# Interface mutations in a nanobody designed against a BrnT family toxin

The starting design was a 117-residue nanobody (VHH), modelled against a largely acidic patch of helix and loop on a BrnT family toxin from Alicyclobacillus. All structures and mutational effects were obtained by computation, and none was measured experimentally.

Target sequence: MPPKFDWDVSNEEHISRHDVTPYEAEEAMTDPERVGFDAHDRDKKGVVGHTEEGRLLLVVYVVRNGMYRVITARDLNDREKRAFRRRSR

Starting design: DVQLVESGGGVVQPGGSLRLSCVASGYTGTFFIMGWYRQAPGKEREKVAHIISTGTAFYADSAKGRFTISRDESKNTVYLQMNSLRPEDTAAYYCRAKRYRSSGQYWGQGTLVTVSS

Computed backbone of the complex, before any changes:
């Protein structure tokens, strides 16, 4: 099954504060070279991946009712970028 | 292809007002984000305000209470009403738009705003 995403005004507004569109978040979450991680919070998951244009995003999401619900999406800071490059090599 | 054209810049005295406009052409759908950035000489470009497709607006701290972003009914034009202008608002103001399904971003050419006596 292709992934399904749960978008509404609330999470769209939130990611827009970081200049991120829903489509960009979806691209990062489906990037073949993405790196996943579990957050300390039990129901939240993270991913680092590239958009089609090469923008590197950190996306935090939950899975509910078989759907991916983005909680936040933003650019990585310099420290996070260095950590990502080390892992993806 | 998509083009953004800004207008409404100029020279104004402190405490004055200006209204910037940005018209998008070459696209018939709805932009998810439209907004305004500015860049003063020797400084990095900074966000001023943006509005998303649902009509919700967001402002940088420097703009809150003085500037208002809005869109026309067709949603291809975005405005920035700037009131109570100060010399530190002097900058080139750039329009920006992002589509829902596009990973690209679009910028206008900029319009100059000068606040001085």
């Amino acid at each position: 099954m292709p992934p399904k995403f749960d978008w509404d005004v609330s999470n769209e507004e939130h990611i827009s504060r970081h200049d991120v569109t829903p489509y960009e978040a979806e691209e990062a979450m489906t990037d073949p070279e993405r790196v996943g991680f579990d957050a300390h919070d039990r129901d939240k998951k993270g991913v680092v991946g590239h958009t089609e244009e090469g923008r590197l995003l950190l996306v935090v999401y939950v899975v509910r009712n078989g759907m991916y619900r983005v909680i936040t999406a933003r650019d990585l800071n310099d420290r996070e970028k260095r950590a990502f490059r080390r892992r993806s090599r | 292809d998509v083009q953004l054209v800004e207008s409404g810049g100029g020279v104004v005295q402190p405490g004055g007002s200006l209204r910037l406009s940005c018209v998008a052409s070459g696209y018939t759908g709805t932009f998810f984000i439209m907004g305004w950035y500015r860049q003063a000489p020797g400084k990095e470009r900074e966000k001023v305000a943006h509005i998303i497709s649902t009509g919700t607006a967001f402002y940088a701290d420097s703009a809150k209470g003085r500037f208002t972003i809005s869109r026309d009914e067709s949603k291809n034009t975005v405005y920035l009403q700037m009131n109570s202008l100060r010399p530190e608002d002097t900058a080139a103001y750039y329009c920006r738009a992002k589509r829902y399904r596009s990973s690209g971003q679009y910028w206008g050419q900029g319009t100059l705003v000068t606040v001085s006596s």

Numbering is sequential along each chain and follows no antibody scheme. In CDR1, binder Phe32 and Ile33 lay against the target around Ser16. In CDR2, His50 hydrogen-bonded to that serine, while Ile52, Thr56 and Phe58 gathered around target Glu13. Framework Lys47 reached the backbone of target Arg17. In CDR3, Arg96 and Lys98 formed salt bridges with target Asp19, and Tyr100 and Ser103 hydrogen-bonded to target Glu12 and Glu53, respectively. Each step made one mutation in the current lead, the best design up to that point.

## 1. Ile33 to Arg

As a result of mutating Ile33 to Arg in CDR1, predicted affinity decreased sharply. The isoleucine had rested against target Ser16 and Asp19, whereas the arginine could not be placed reliably. Despite the nearby negative charge, the site probably could not accommodate such a long, charged side chain. Ile33 was retained.

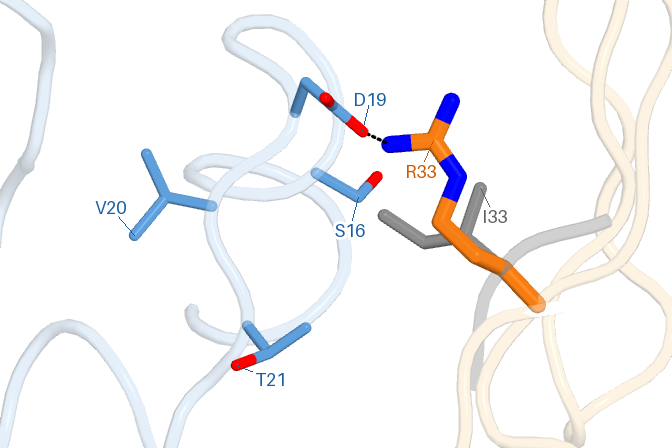
Binder Ile33 (gray) to Arg (orange), with target Ser16, Asp19, Val20 and Thr21 in blue. These views use one predicted model apiece and draw its polar contacts as dashes; the text counts only contacts that most of the models share.

## 2. Arg101 to Tyr

The computed effect of Arg101 to Tyr in CDR3 was that binding became neither stronger nor weaker. Both side chains only grazed target Tyr23, so no substantial contact was gained or lost. The starting design remained the current lead.

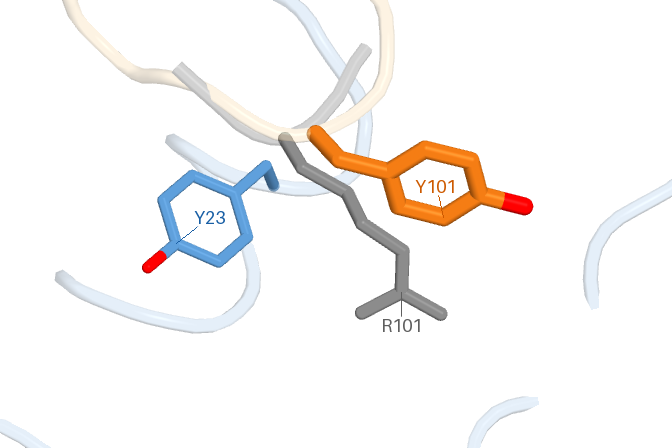
Binder Arg101 to Tyr, beside target Tyr23.

## 3. Tyr100 to Arg

With Tyr100 changed to Arg in CDR3, predicted binding stayed about level. A salt bridge replaced the hydrogen bond to target Glu12, contact with target Pro22 persisted, and binder Lys98 gained packing against target Asp19. Either residue apparently served to reach the carboxylate while covering the proline. The mutation was not adopted.

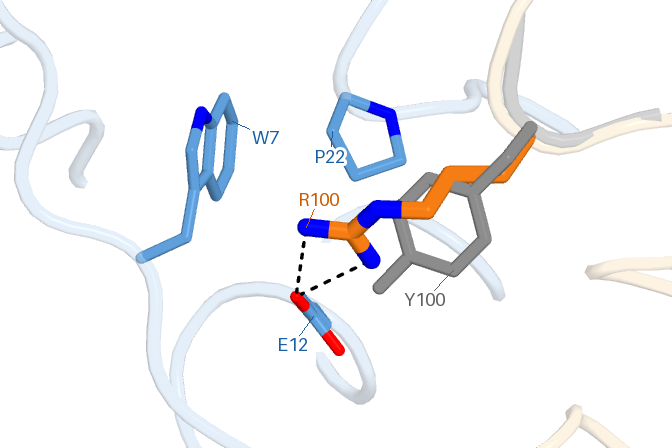
Binder Tyr100 to Arg, with target Trp7, Glu12 and Pro22.

## 4. Arg99 to Ala

Carrying Arg99 to Ala in CDR3, the nanobody was predicted to bind better than the current lead. Both residues made only marginal contact with target Thr21, so the contacts did not explain the gain. Removing a long, flexible side chain from a run of basic residues may have helped the loop settle. Ala99 was carried forward.

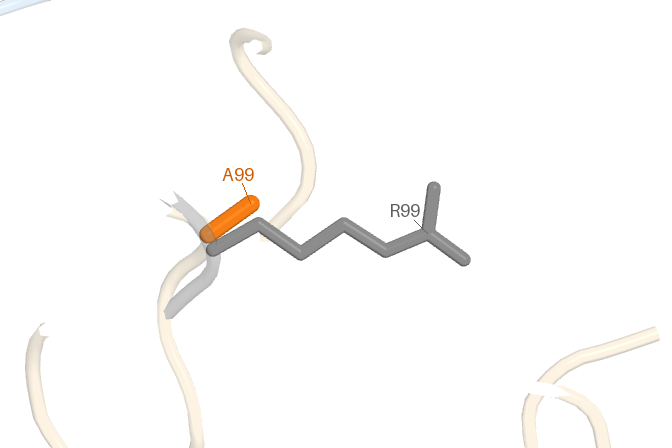
Binder Arg99 to Ala, with no target residue near enough to be drawn.

## 5. Thr56 to Ile

Thr56 to Ile in CDR2 was judged detrimental to predicted binding. Isoleucine still lay against target Glu13 but lacked the hydroxyl to hydrogen-bond with it, and binder His50 lost its packing against target Ser16. The glutamate appeared to need a polar partner here, and Thr56 was kept.

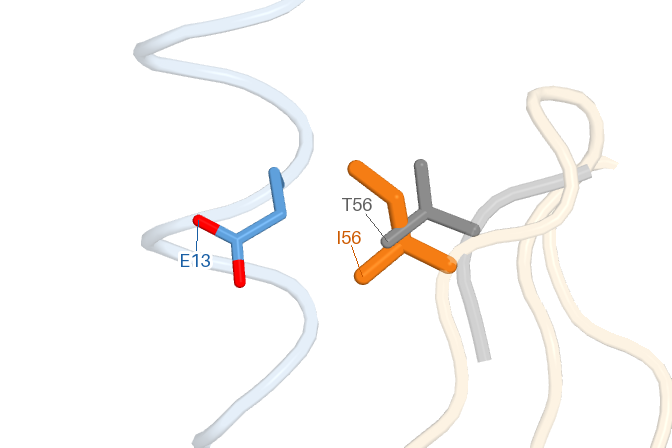
Binder Thr56 to Ile, beside target Glu13.

## 6. Ser103 to Val

Following mutation of Ser103 to Val in CDR3, modelled affinity decreased. Serine had contacted target Tyr23 and hydrogen-bonded to target Glu53, whereas valine merely leaned on Glu53. Binder Arg101 gained contact with target Tyr23, and binder Ser102 with target Glu24 and Glu27, but these apparently did not make up for the lost bond. The mutation was discarded.

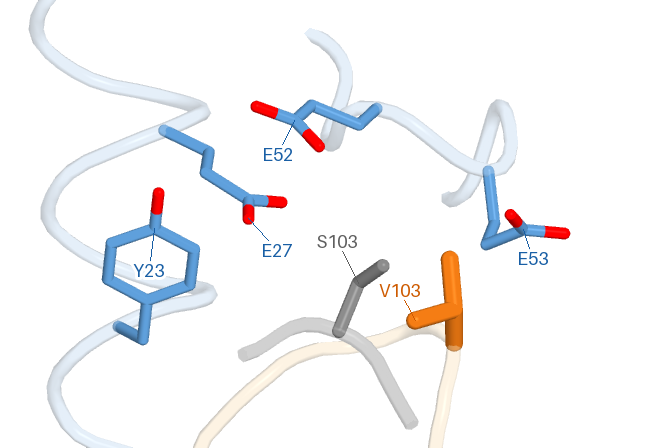
Binder Ser103 to Val, with target Tyr23, Glu27, Glu52 and Glu53.

## 7. Phe58 to Met

The expected effect of Phe58 to Met in CDR2 was weaker binding. The phenyl ring had lain against target Glu13 and Arg17, while the position of the methionine was uncertain. A flat, rigid ring probably covered the aliphatic portions of these long side chains better than a flexible thioether could. Phe58 stayed.

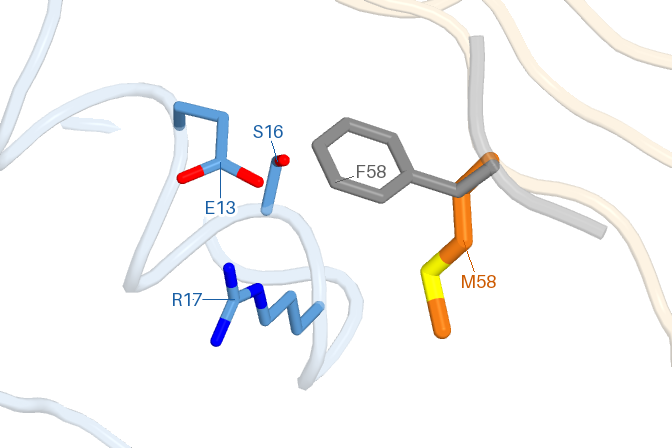
Binder Phe58 to Met, with target Glu13, Ser16 and Arg17.

## 8. Lys98 to His

Given Lys98 to His in CDR3, predicted binding dropped steeply. Although close to the like-charged target Arg55, lysine had formed salt bridges with target Asp19 and Glu24, hydrogen-bonded to the Asp19 backbone and contacted target Thr21. Histidine took up no well-defined position. Being shorter and mostly uncharged, it presumably could not sustain this network, and it was rejected.

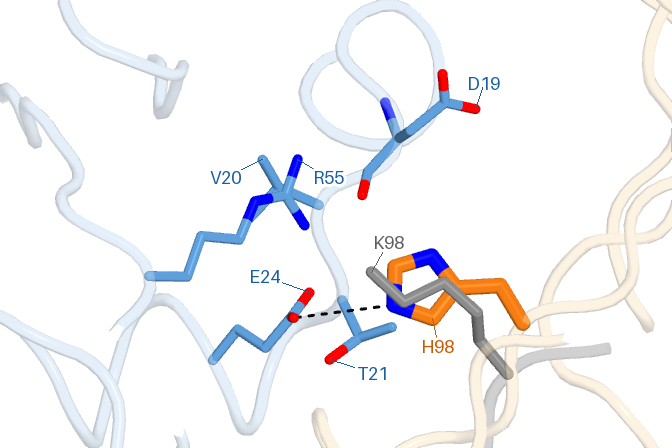
Binder Lys98 to His, with target Asp19, Thr21, Glu24 and Arg55.

## 9. Ile33 to Ser

With Ile33 mutated to Ser, the nanobody was predicted to bind far worse than the current lead. Serine could not be positioned with confidence where isoleucine had met target Ser16 and Asp19. Together with step 1, this suggested a need for moderate hydrophobic bulk, which neither a small polar residue nor a large charged one supplied. Ile33 was again retained.

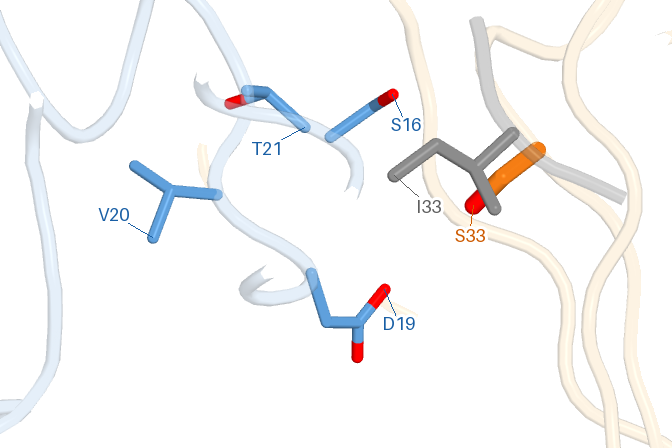
Binder Ile33 to Ser, with target Ser16, Asp19, Val20 and Thr21.

## 10. Arg101 to Tyr

Arg101 to Tyr, now made alongside Ala99, proved beneficial to predicted binding. As in step 2, both residues only brushed target Tyr23, leaving the gain unexplained by contacts. The two backgrounds differed only at binder position 99, so the effect may have depended on the rest of the loop. Tyr101 joined the current lead.

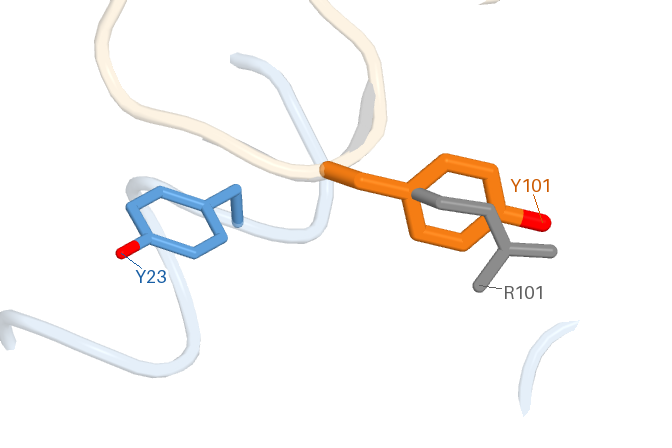
Binder Arg101 to Tyr, shown with target Tyr23.

## 11. Ser53 to Tyr

As a result of Ser53 to Tyr in CDR2, computed affinity increased. Serine had made no persistent contact with the target, whereas tyrosine both lay against target Glu12 and hydrogen-bonded to it. The ring probably spanned a gap that serine could not, bringing a hydroxyl within reach of the glutamate. Tyr53 was carried forward.

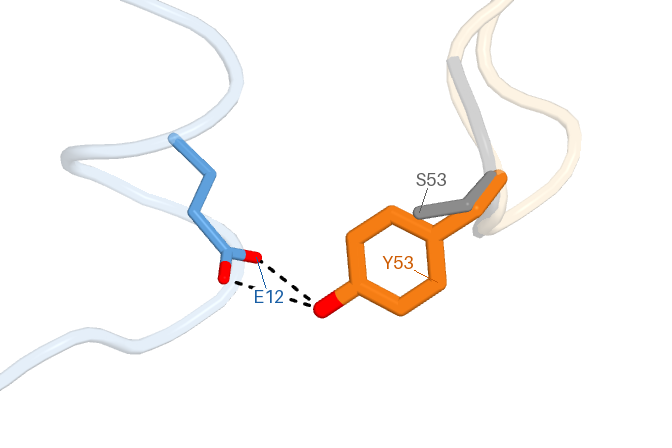
Binder Ser53 to Tyr, beside target Glu12.

## 12. Lys98 to Val

The predicted effect of Lys98 to Val was much weaker binding. The links to target Asp19 and Glu24 disappeared, leaving only a glancing contact with target Thr21, and binder Ile33 lost contact with Asp19. Binder Lys47 formed a new salt bridge to that aspartate, but this seemed a poor substitute for a charge held between both carboxylates. Lys98 was kept.

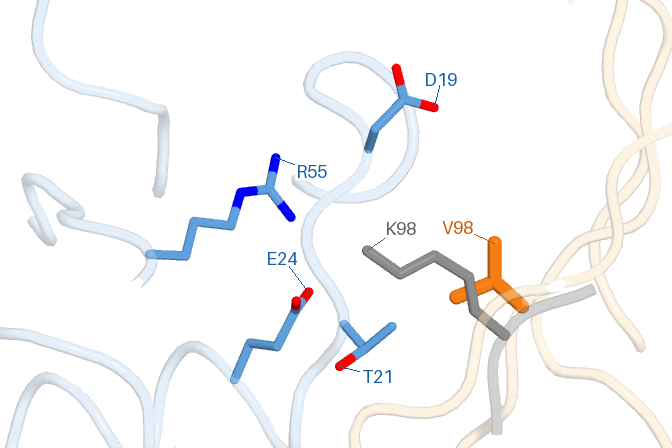
Binder Lys98 to Val, with target Asp19, Thr21, Glu24 and Arg55.

## 13. Ser103 to Val

When Ser103 to Val was repeated in the current lead, modelled binding dropped. This time valine contacted both Tyr23 and Glu53 of the target, but the hydrogen bond to Glu53 was again absent. The same outcome in two backgrounds pointed to the serine hydroxyl as the useful feature, and Ser103 remained.

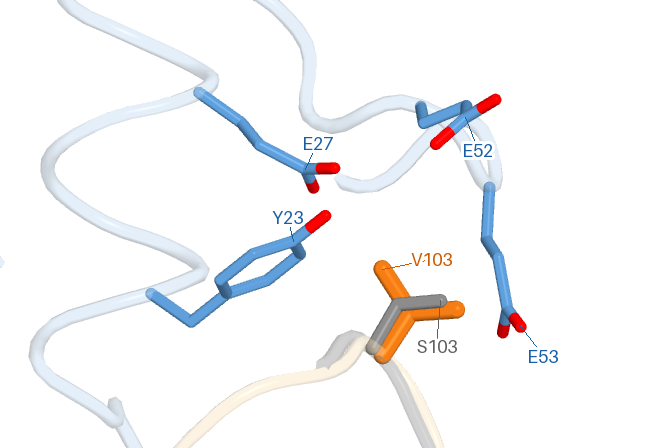
Binder Ser103 to Val, shown with target Tyr23, Glu27, Glu52 and Glu53.

## 14. Ser102 to Ile

Bearing Ser102 to Ile in CDR3, the nanobody was expected to bind worse than the current lead. Neither residue did more than skim target Tyr23. However, neighbouring Ser103 lost its contacts with target Tyr23 and Glu53 and hydrogen-bonded to target Glu27 instead. The bulky, branched side chain may have shifted the loop, and it was not adopted.

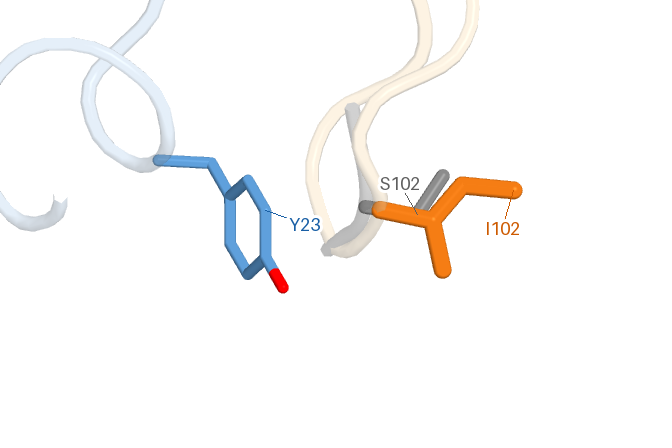
Binder Ser102 to Ile, beside target Tyr23.

## 15. Phe32 to Tyr

Phe32 to Tyr in CDR1 was assessed as strongly detrimental to predicted binding. The ring stayed against target Ser16, Thr21 and Pro22, but its packing with target Glu12 gave way to a hydrogen bond to that residue's backbone. Binder Ile33 also lost contact with target Asp19. The added hydroxyl probably crowded a closely fitting site, and Phe32 was retained.

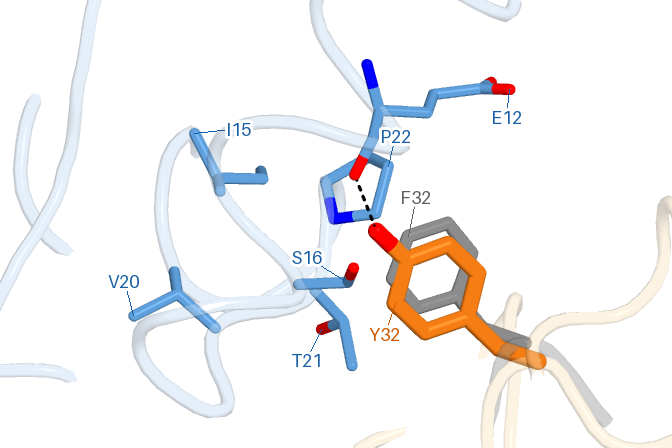
Binder Phe32 to Tyr, with target Glu12, Ile15, Ser16, Val20, Thr21 and Pro22.

## 16. His50 to Gln

On mutation of His50 to Gln in CDR2, predicted affinity decreased. Histidine had both hydrogen-bonded to target Ser16 and rested against it, whereas glutamine offered only a hydrogen bond to its backbone. The shape of the imidazole ring thus seemed to matter as well as its polarity. His50 stayed.

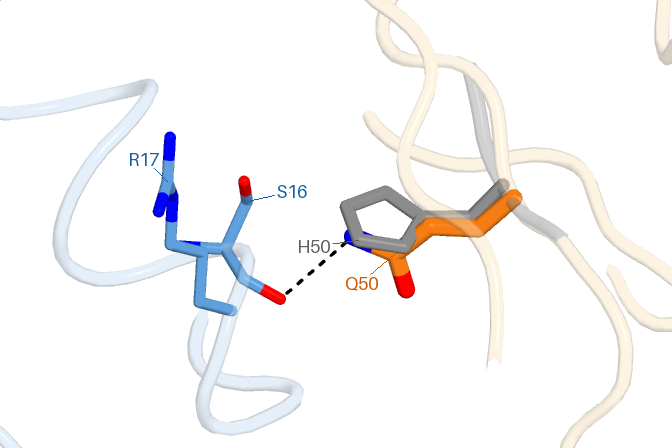
Binder His50 to Gln, with target Ser16 and Arg17.

## 17. His50 to Thr

The modelled effect of His50 to Thr was far weaker binding. Threonine lost contact with target Ser16 and scarcely reached target Asp19. In addition, binder Phe58 parted from target Glu13, and binder Lys98 lost its salt bridge to Asp19. These wider losses suggested that histidine helped to seat the surrounding interface. The current lead was unchanged.

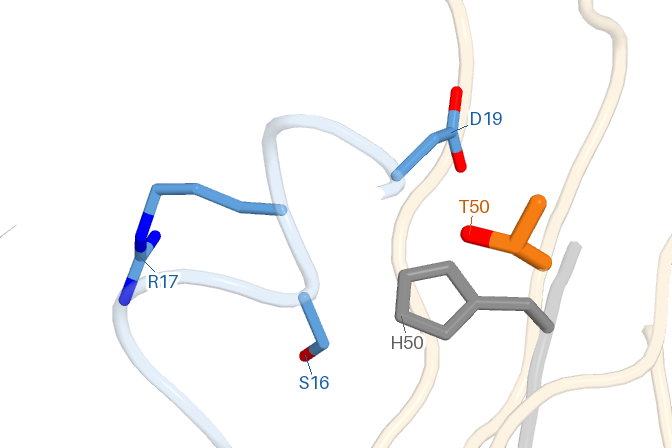
Binder His50 to Thr, with target Ser16, Arg17 and Asp19.

## 18. Lys98 to Thr

With Lys98 changed to Thr, predicted binding fell sharply. Like valine, threonine kept only faint contact with target Thr21, and binder Ile33 came away from target Asp19. Binder Tyr37 and Lys47 gained a hydrogen bond and a salt bridge, respectively, to that aspartate. Neither these nor the threonine hydroxyl appeared to replace the reach and charge of Lys98, which was retained.

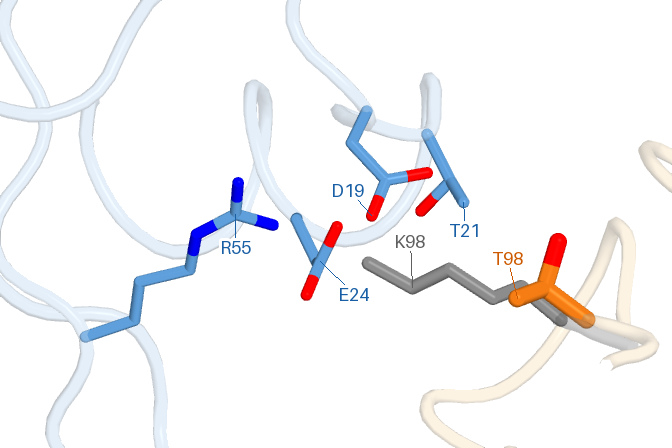
Binder Lys98 to Thr, with target Asp19, Thr21, Glu24 and Arg55.

## Final design and target preferences

The best design combined Ser53 to Tyr, Arg99 to Ala and Arg101 to Tyr. It was predicted to bind far better than the starting design, with moderate confidence in the modelled interface.

Final design: DVQLVESGGGVVQPGGSLRLSCVASGYTGTFFIMGWYRQAPGKEREKVAHIIYTGTAFYADSAKGRFTISRDESKNTVYLQMNSLRPEDTAAYYCRAKAYYSSGQYWGQGTLVTVSS

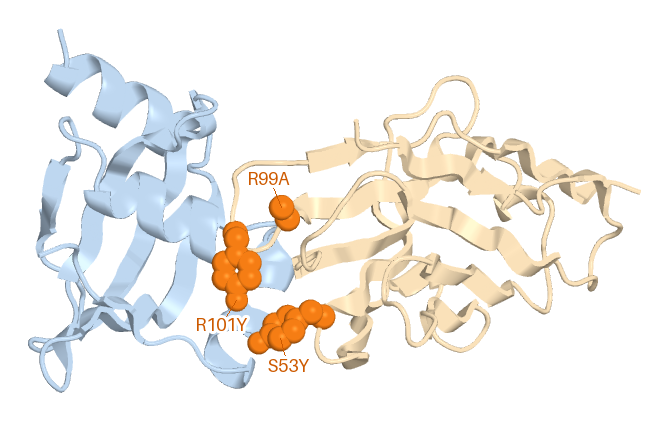
The final complex, with the target in pale blue, the binder in pale orange and the side chains that differ from the start as orange spheres.

The predictions favored an interface carried by binder positions 32, 33, 50 and 98. These called for phenylalanine at 32 and a medium-sized hydrophobic residue at 33 around target Ser16, histidine at 50 to bond with and cover that serine, and a long, positive side chain at 98 between target Asp19 and Glu24. Around this core, they favored an aromatic ring at 58 and hydroxyl-bearing Tyr53, Thr56 and Ser103 facing target Glu12, Glu13 and Glu53, respectively. Binder position 100 accepted tyrosine or arginine, while alanine was preferred at 99 and, alongside it, tyrosine at 101.

The predictions disfavored shortening Lys98, replacing the His50 ring, adding polarity at 32 or 33, and exchanging small hydroxyl residues for branched hydrophobic ones at 56, 102 or 103. Although the target site was acidic, neither added arginine improved predicted binding, which suggested that the placement of a positive charge mattered more than the amount.